Mutations in a minibinder against a Bacillota HTH TetR-type domain-containing protein

Target sequence: MKYNNEHVLELILDNTKLLLNTKGVKGWSMDQLATASGLAKNTLYKIIGSKKDAILDVINRDMNEVQHHLKERLKTEADTIMIEDLIDTFLLTFSKLHGKYLTEVLLEYPGNGPQIERQIQEMRWLLAELFELVKERSHLRADIDIELLFNCLRGISTELIRLGHTGESFAEKSRIAYGYLLKGICE

Starting binder sequence: SDQDKKENLERVLDIISHLFSIGIATLKIIIAAIKIELSGGKDQDAKKKLGEALKEYADAAKDFADYLKNPKNLKVYKRYMFAIPGIMFFMLFN

Computed backbone of the complex, before any changes:
């Protein structure tokens, strides 16, 4: 009974995530989720609640899975987190961008606030620290300058925007160009 | 209108700040885990930092979930959620 409830909830969340990724937020209904999950609508609503609740639960599960995954890797100790795996995950997420709103936000945003600027700086320092920790364990070149690498990534994004790439074209070309660069820093 | 546009942009920036907080905690977890592995489990400072980063992640995730309980915030997140990673990437590297 306890075991069945956890399995059913996980199935609902998996199907919700699939519908989100394939059809977007507005492109699916609770009827489609019920059908995909093999459930009557009444049963689905009792377990997960509204469409809003299903989406929020997917977000929460995804965040908790990162924590769980890291705890499990600590237990096994046998494998390393490869920087290539992190890059591939990021590039796959980036490839699903619908650039309509990306350009709109970037053109209308007058600048980051002090809070976001501090967060960006902290992210950059942590990324630099991660890079230093993994470069000896990764198949990365020993002579990589991480600040120059960030400048190259920035240059790619800036030039694609200058050339007029928007939406899916920007996302696809960015993913490909970053892949060229990041594979080039591997030995 | 222009006022509605400004309010929606502010909500997008709030969402991005929440997601950066989660990303910062995630990076701290990964860094601590690698330091523990490199030391064969002997780096006590990294073990302490792992515990702190796991709490930081949990707090950031809760704060984001609480933020999205407001229907106006959730509506903006739903509209922009697939663009937000690209915006964050652009901010981080530009």
């Amino acid at each position: 009974m306890k075991y069945n409830n956890e399995h059913v909830l996980e199935l609902i969340l998996d199907n919700t995530k699939l519908l989100l990724n394939t059809k977007g937020v507005k492109g699916w209904s609770m009827d489609q989720l019920a059908t995909a999950s093999g459930l009557a609508k009444n049963t689905l609503y009792k377990i997960i609640g509204s469409k809003k609740d299903a989406i929020l639960d997917v977000i929460n599960r995804d965040m908790n899975e990162v924590q769980h995954h890291l705890k499990e890797r600590l237990k096994t100790e046998a494998d390393t987190i490869m920087i290539e795996d992190l890059i591939d995950t990021f590039l796959l997420t980036f490839s699903k961008l619908h650039g309509k709103y990306l350009t709109e936000v970037l053109l209308e945003y007058p600048g980051n606030g002090p809070q976001i600027e501090r967060q960006i700086q902290e992210m950059r320092w942590l990324l630099a620290e991660l890079f230093e920790l993994v470069k000896e364990r990764s198949h990365l070149r020993a002579d990589i300058d991480i600040e120059l690498l960030f400048n190259c990534l920035r240059g790619i994004s800036t030039e694609l925007i200058r050339l007029g790439h928007t939406g899916e074209s920007f996302a696809e070309k960015s993913r490909i160009a970053y892949g060229y660069l990041l594979k080039g820093i591997c030995e | 209108s222009d006022q509605d546009k400004k309010e929606n942009l502010e909500r997008v920036l709030d969402i991005i700040s929440h997601l950066f907080s989660i990303g910062i905690a995630t990076l701290k977890i990964i860094i601590a885990a690698i330091k523990i592995e490199l030391s064969g489990g002997k780096d006590q400072d990294a073990k302490k930092k792992l515990g702190e980063a796991l709490k930081e992640y949990a707090d950031a995730a809760k704060d984001f979930a609480d933020y999205l309980k407001n229907p106006k915030n959730l509506k903006v997140y739903k509209r922009y959620m697939f663009a937000i990673p690209g915006i964050m990437f652009f901010m981080l590297f530009n």

All structures and outcomes described here were computed, and no affinity was measured.

The starting binder served as the initial reference. I16A shortened a binder side chain in helix 1 that only grazed target Ile116. Binding was expected to match that of the reference, so the mutation was not kept. Ala16 made no stable target contact, and the isoleucine had probably contributed little.

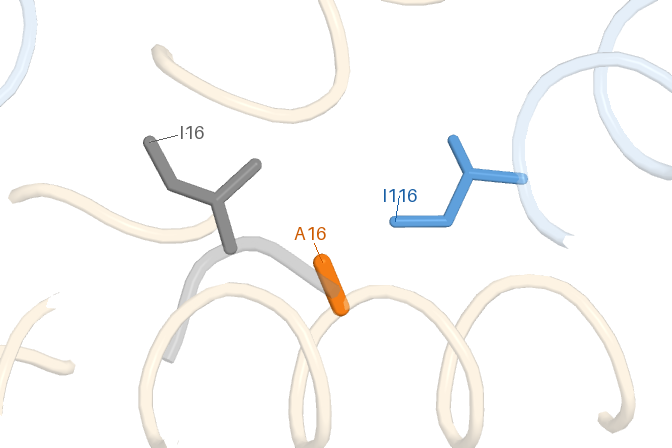
I16A beside target Ile116, with the old side chain in gray, the new one in orange and target residues in blue. Dashes in these pictures mark polar contacts in a single prediction; the description keeps to bonds found in a majority of the models.

I16V/F82Y changed the same isoleucine along with binder Phe82, which lay against target Leu20 and His98 from helix 3. The target was predicted to be held equally tightly, and the reference stood. Val16 had no lasting contact and Tyr82 only brushed target Leu97, suggesting that neither original side chain was essential in this pose.

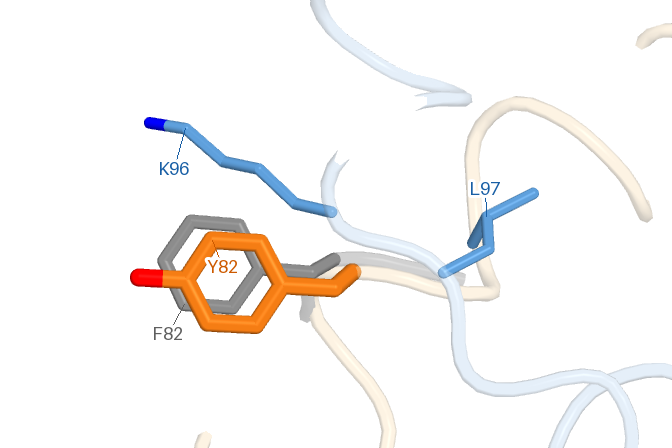
F82Y, superposed, with target Lys96 and Leu97.

A33L/F90H replaced binder Ala33, which touched target Leu74, and Phe90, which rested on target Leu106. The change appeared to hurt predicted binding and was dropped. Leu33 scarcely reached Leu74, while His90 still met Leu106. A polar imidazole may have suited that leucine less well than a phenyl ring, although the two mutations were not separated.

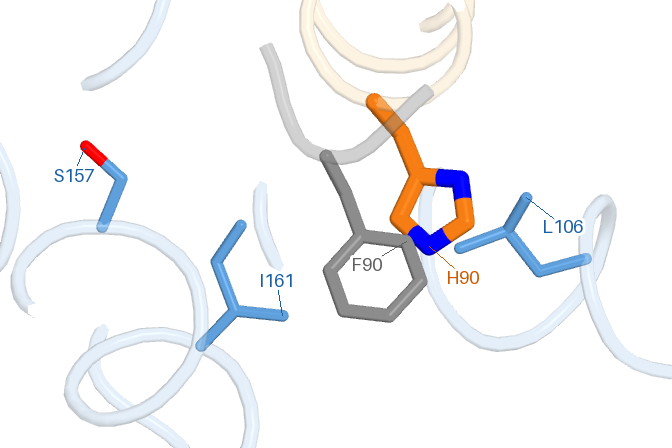
F90H with target Leu106, Ser157 and Ile161.

A61S added a hydroxyl at a helix 2 position with no stable target contact. The modelled binder was on par with the reference, which was retained. Ser61 also stayed off the target. Elsewhere, binder Phe82 gained a backbone hydrogen bond to target His98 and binder Lys78 approached the like-charged target Lys52, with no evident net effect.

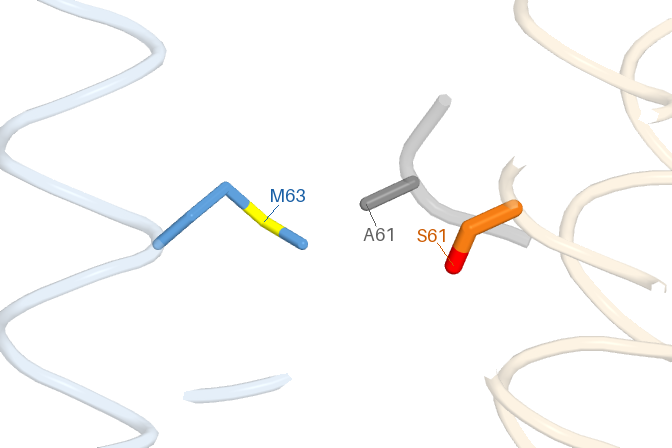
A61S with target Met63.

L27K/L50P replaced binder Leu27, which sat against target Met123, Leu126 and Leu127, and Leu50, a helix 2 residue without persistent target contacts. The pair amounted to a large downgrade in predicted binding and was discarded. No reliable pose emerged. Lysine would bring a charge into a hydrophobic patch and proline could break helix 2, so either might have been responsible.

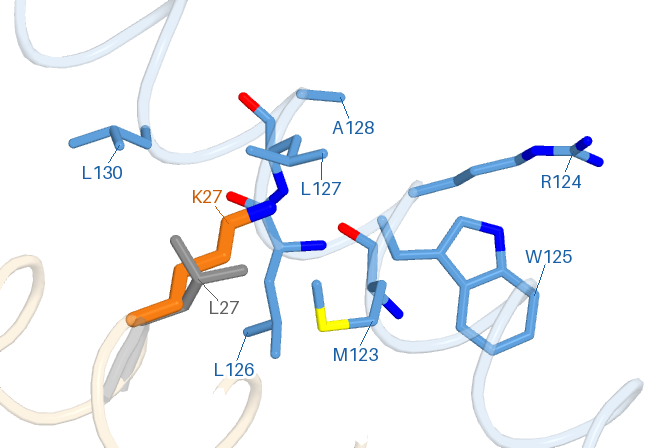
L27K, superposed, with target Met123, Leu126 and Leu127.

L92I altered a helix 3 residue that contacted target Ile120, Met123 and Leu127 and made a backbone hydrogen bond to target Arg124. Expected binding was similar to that of the reference, and leucine was kept. Ile92 lost the packing but preserved the hydrogen bond, so the main chain may have mattered more here than side-chain shape.

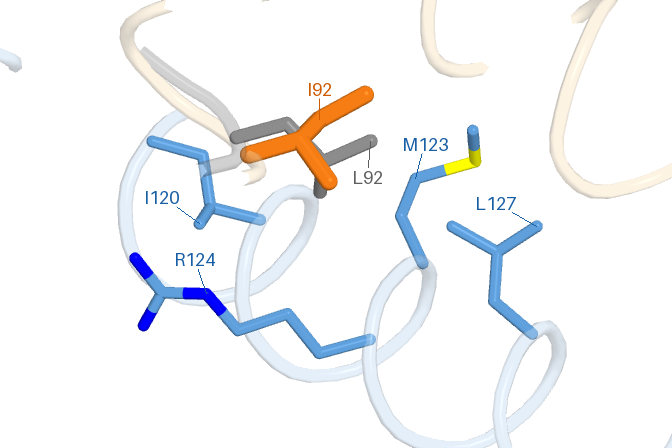
L92I, superposed, with target Ile120, Met123, Arg124 and Leu127.

F20Y/L38F changed binder Phe20, nestled among target Ile116, Gln119, Ile120 and Met123, and Leu38, which leaned on target Arg137. The target was predicted to be held far more weakly, and the design was set aside. The complex could not be modelled with confidence. A hydroxyl may have fitted poorly in the largely nonpolar site around Phe20, but the bulkier Phe38 could also have contributed.

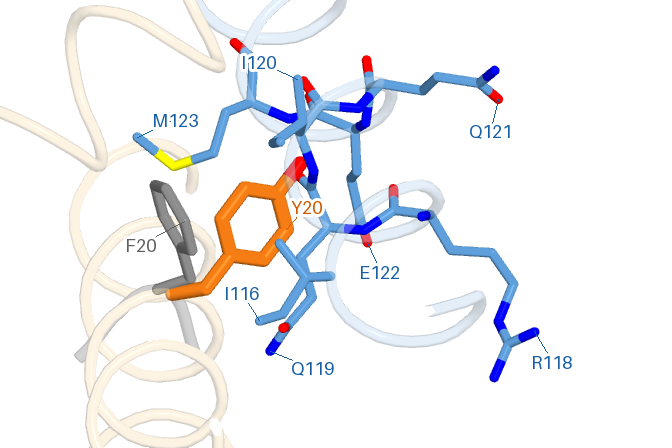
F20Y, superposed, with target Ile116, Gln119, Ile120 and Met123.

L13Y put an aromatic ring in place of a helix 1 leucine that touched target Tyr109 and Ile116. The change appeared to help predicted binding greatly, and this design became the reference. Tyr13 hydrogen-bonded to the backbone of target Tyr109 and lay against Pro110 and Gly111 in the same loop. The pose shifted, giving binder Glu7 a salt bridge to target Lys52, binder Asn8 a hydrogen bond to target Asp53, and binder Leu9 contact with Lys52. The longer side chain probably anchored helix 1 at the loop and favored this arrangement.

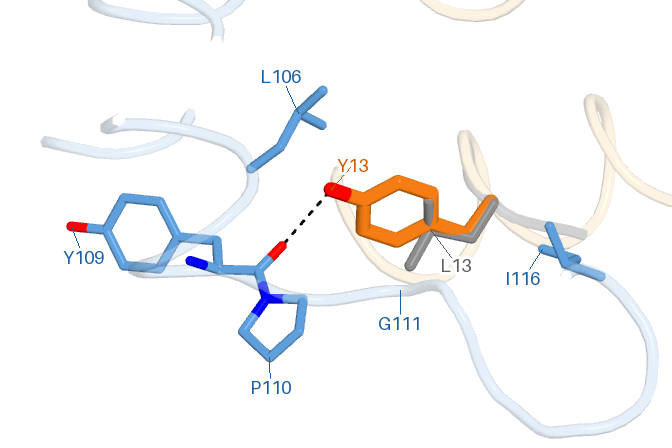
L13Y, superposed, with target Tyr109, Pro110, Gly111 and Ile116.

F82Y was then made alone on the Tyr13 reference, where binder Phe82 lay along target Asn60, Met63, Asn64 and Gln67 and made a backbone hydrogen bond to Asn60. The modelled binder was neither better nor worse, and the mutation was not adopted. Tyr82 reproduced all these interactions, suggesting that this partly polar surface accommodated a hydroxyl without benefiting from it.

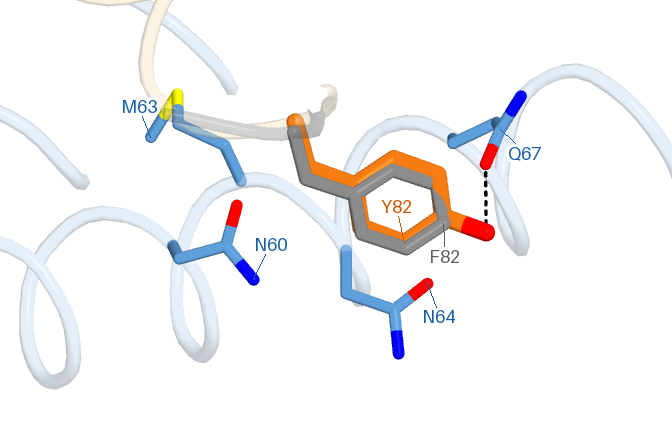
F82Y with target Asn60, Met63, Asn64 and Gln67.

R79K/F82N replaced that ring together with binder Arg79, which formed a salt bridge with target Asp57 and hydrogen bonds to the backbone of target Ile48 and, through its own backbone, to Asn60. This was a major downgrade in predicted binding and was not kept. The binder moved, leaving Lys79 and Asn82 only glancing contacts with target Tyr101 and Lys96, respectively, and Tyr13 lost its hydrogen bond. Lysine retains the charge but lacks arginine's array of donors, and asparagine offers little packing surface. Either loss could have dislodged helix 3.

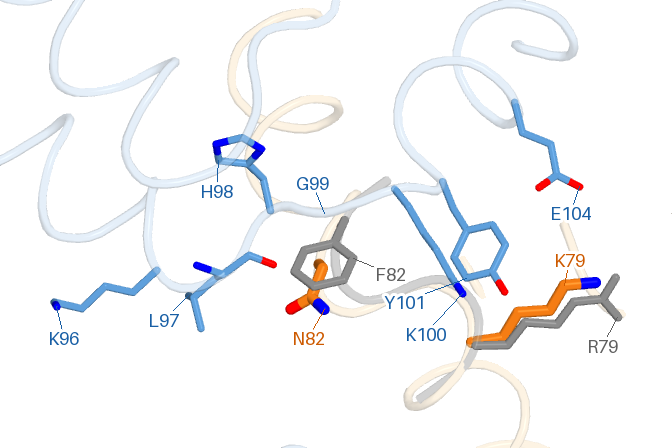
R79K/F82N, superposed, with target Lys96 and Tyr101.

Y13W/Y80R changed the binder tyrosine at the target loop and Tyr80, which rested on target Leu56 and Asp57. Binding was expected to be much weaker, so the reference was unchanged. In a shifted pose, Trp13 met target Ile116 instead of the loop, Arg80 found no stable partner, and the polar links to target Lys52 and Asp53 disappeared. The indole may have been too large, or the ring at position 80 may have been needed.

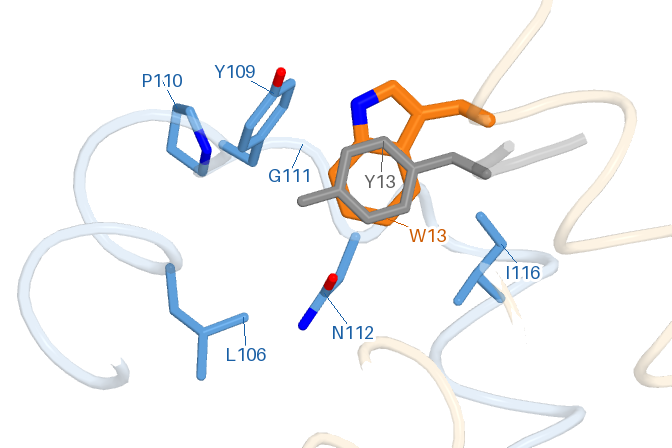
Y13W with target Tyr109, Pro110, Gly111 and Ile116.

Y13F/M81Q removed the hydroxyl that bonded to the target Tyr109 backbone and replaced binder Met81, which only skimmed target Asn60. The target was predicted to be held more tightly, and both mutations passed into the new reference. Phe13 settled against target Leu106, Gly111 and Ile116, while Gln81 remained marginal. The hydrogen bond was thus dispensable in this design. Better nonpolar packing by the ring could explain the gain, although a contribution from Gln81 was not excluded.

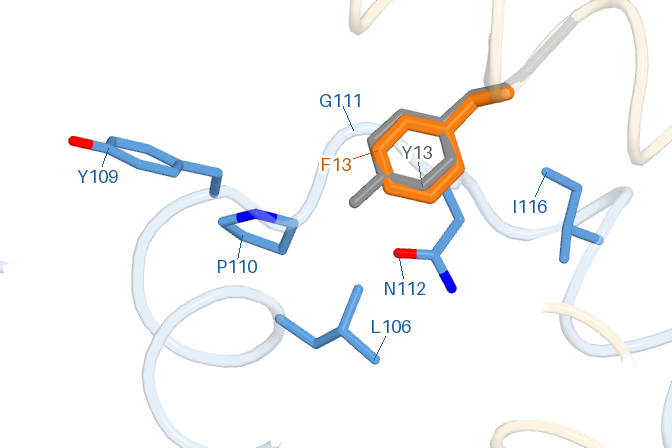
Y13F with target Leu106, Tyr109, Gly111 and Ile116.

L27Y/A83I enlarged binder Leu27, on target Met123, Leu126 and Leu127, and Ala83, which fitted against target Ile59 and Asn60 with a backbone hydrogen bond to the latter. The change appeared to hurt predicted binding severely and was abandoned. No dependable pose was obtained. Added bulk at either closely packed site may have held the binder away from the target.

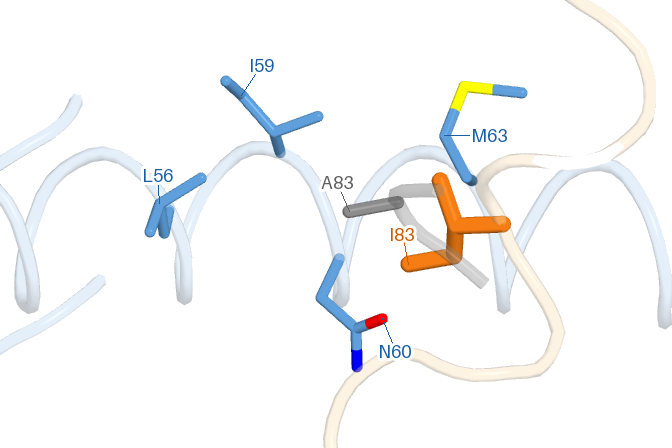
A83I, superposed, with target Leu56, Ile59, Asn60 and Met63.

F13N exchanged the ring contacting target Leu106, Gly111 and Ile116 for a small amide. The modelled binder was inferior to the reference, and Phe13 stayed. Asn13 made only faint contact with target Tyr109 and Ile116. This single mutation supported the idea that the site rewarded the reach and nonpolar surface of a six-membered ring.

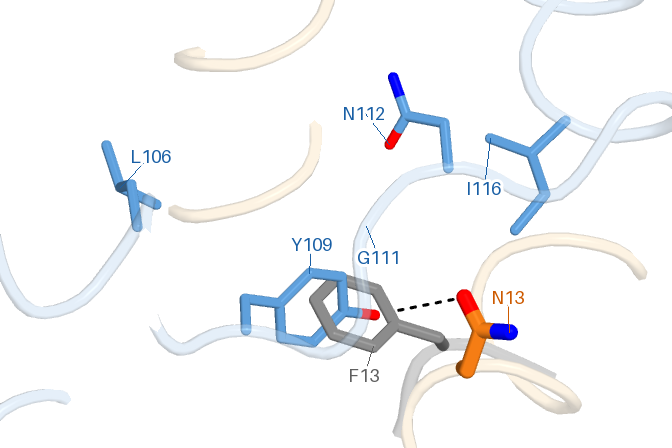
F13N with target Leu106, Tyr109, Gly111 and Ile116.

F90R placed a charge at a binder position surrounded by target Leu97, Leu102, Thr103 and Leu106. It was a steep downgrade in predicted binding and was not retained. Arg90 hardly touched target Thr103 and Thr158, and the binder shifted, losing its links to target Lys52 and Asp53. The leucine-rich site probably could not compensate for burying a guanidinium group, consistent with the earlier result for the design containing His90.

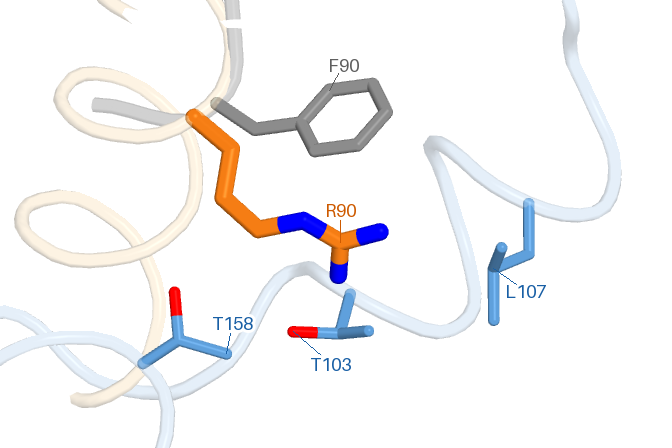
F90R, superposed, with target Thr103, Leu107 and Thr158.

N94D made the binder's C-terminal side chain acidic, where asparagine had loosely contacted target His98, Arg124, Arg154 and Thr158. Expected binding was about the same, and the reference was kept. Asp94 brushed target Phe94, Thr103 and Arg154 without forming a salt bridge, perhaps because the chain end was too mobile.

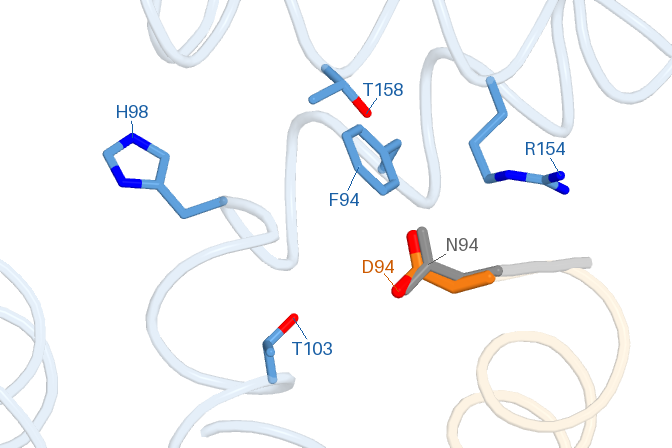
N94D with target Phe94, His98, Thr103, Arg154 and Thr158.

L38M changed a helix 1 residue that by now only grazed target Leu133 and Arg137. The target was predicted to be held about as tightly, and the mutation was not carried forward. Met38 packed against Leu133, but this peripheral contact apparently added little.

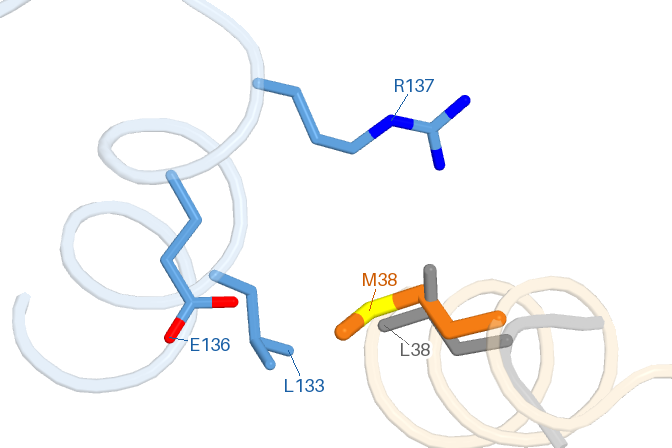
L38M with target Leu133, Glu136 and Arg137.

The best design overall carried L13F/M81Q relative to the start. It had a confidently modelled interface and far better predicted binding than the starting binder.

Final binder sequence: SDQDKKENLERVFDIISHLFSIGIATLKIIIAAIKIELSGGKDQDAKKKLGEALKEYADAAKDFADYLKNPKNLKVYKRYQFAIPGIMFFMLFN

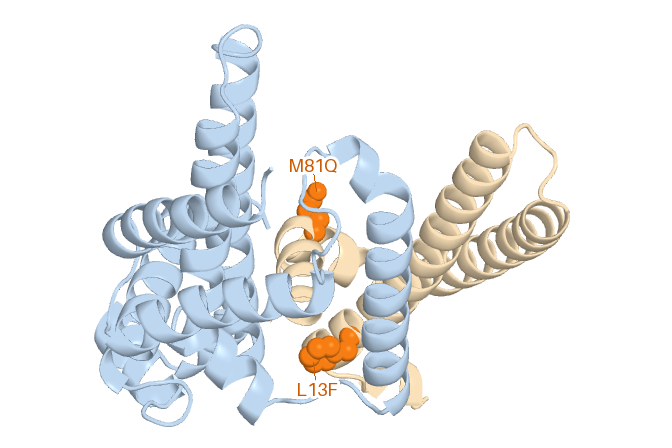
The final complex, with the target in pale blue, the binder in pale orange and side chains differing from the start as orange spheres.

The predictions favored a hydrophobic face on binder helix 1, with Phe20, Ile24, Leu27 and Ile31 following the target helix from Ile116 to Leu133, and a phenylalanine or tyrosine at position 13 near target Gly111. On helix 3 they favored a nonpolar ring at position 90 among target Leu97, Leu102 and Leu106. Designs that fared best also kept Arg79 at target Asp57, a ring at positions 80 and 82, and a small residue at 83, although the evidence for needing these came from paired mutations. Polar contacts completed the modelled interface: binder Glu7 and Asn8 met target Lys52 and Asp53, binder Ser17 and Ser21 met target Gln119, and binder Lys28 and Lys35 met target Glu122 and Glu129.

The mutations tried at binder positions 16, 61 and 94, along with L38M and L92I, made little predicted difference. The predictions argued most directly against a charge at position 90 and a small polar residue at 13. Less directly, they disfavored charge or extra bulk at 27, a hydroxyl on Phe20, tryptophan at 13, a larger side chain at 83 and proline within helix 2.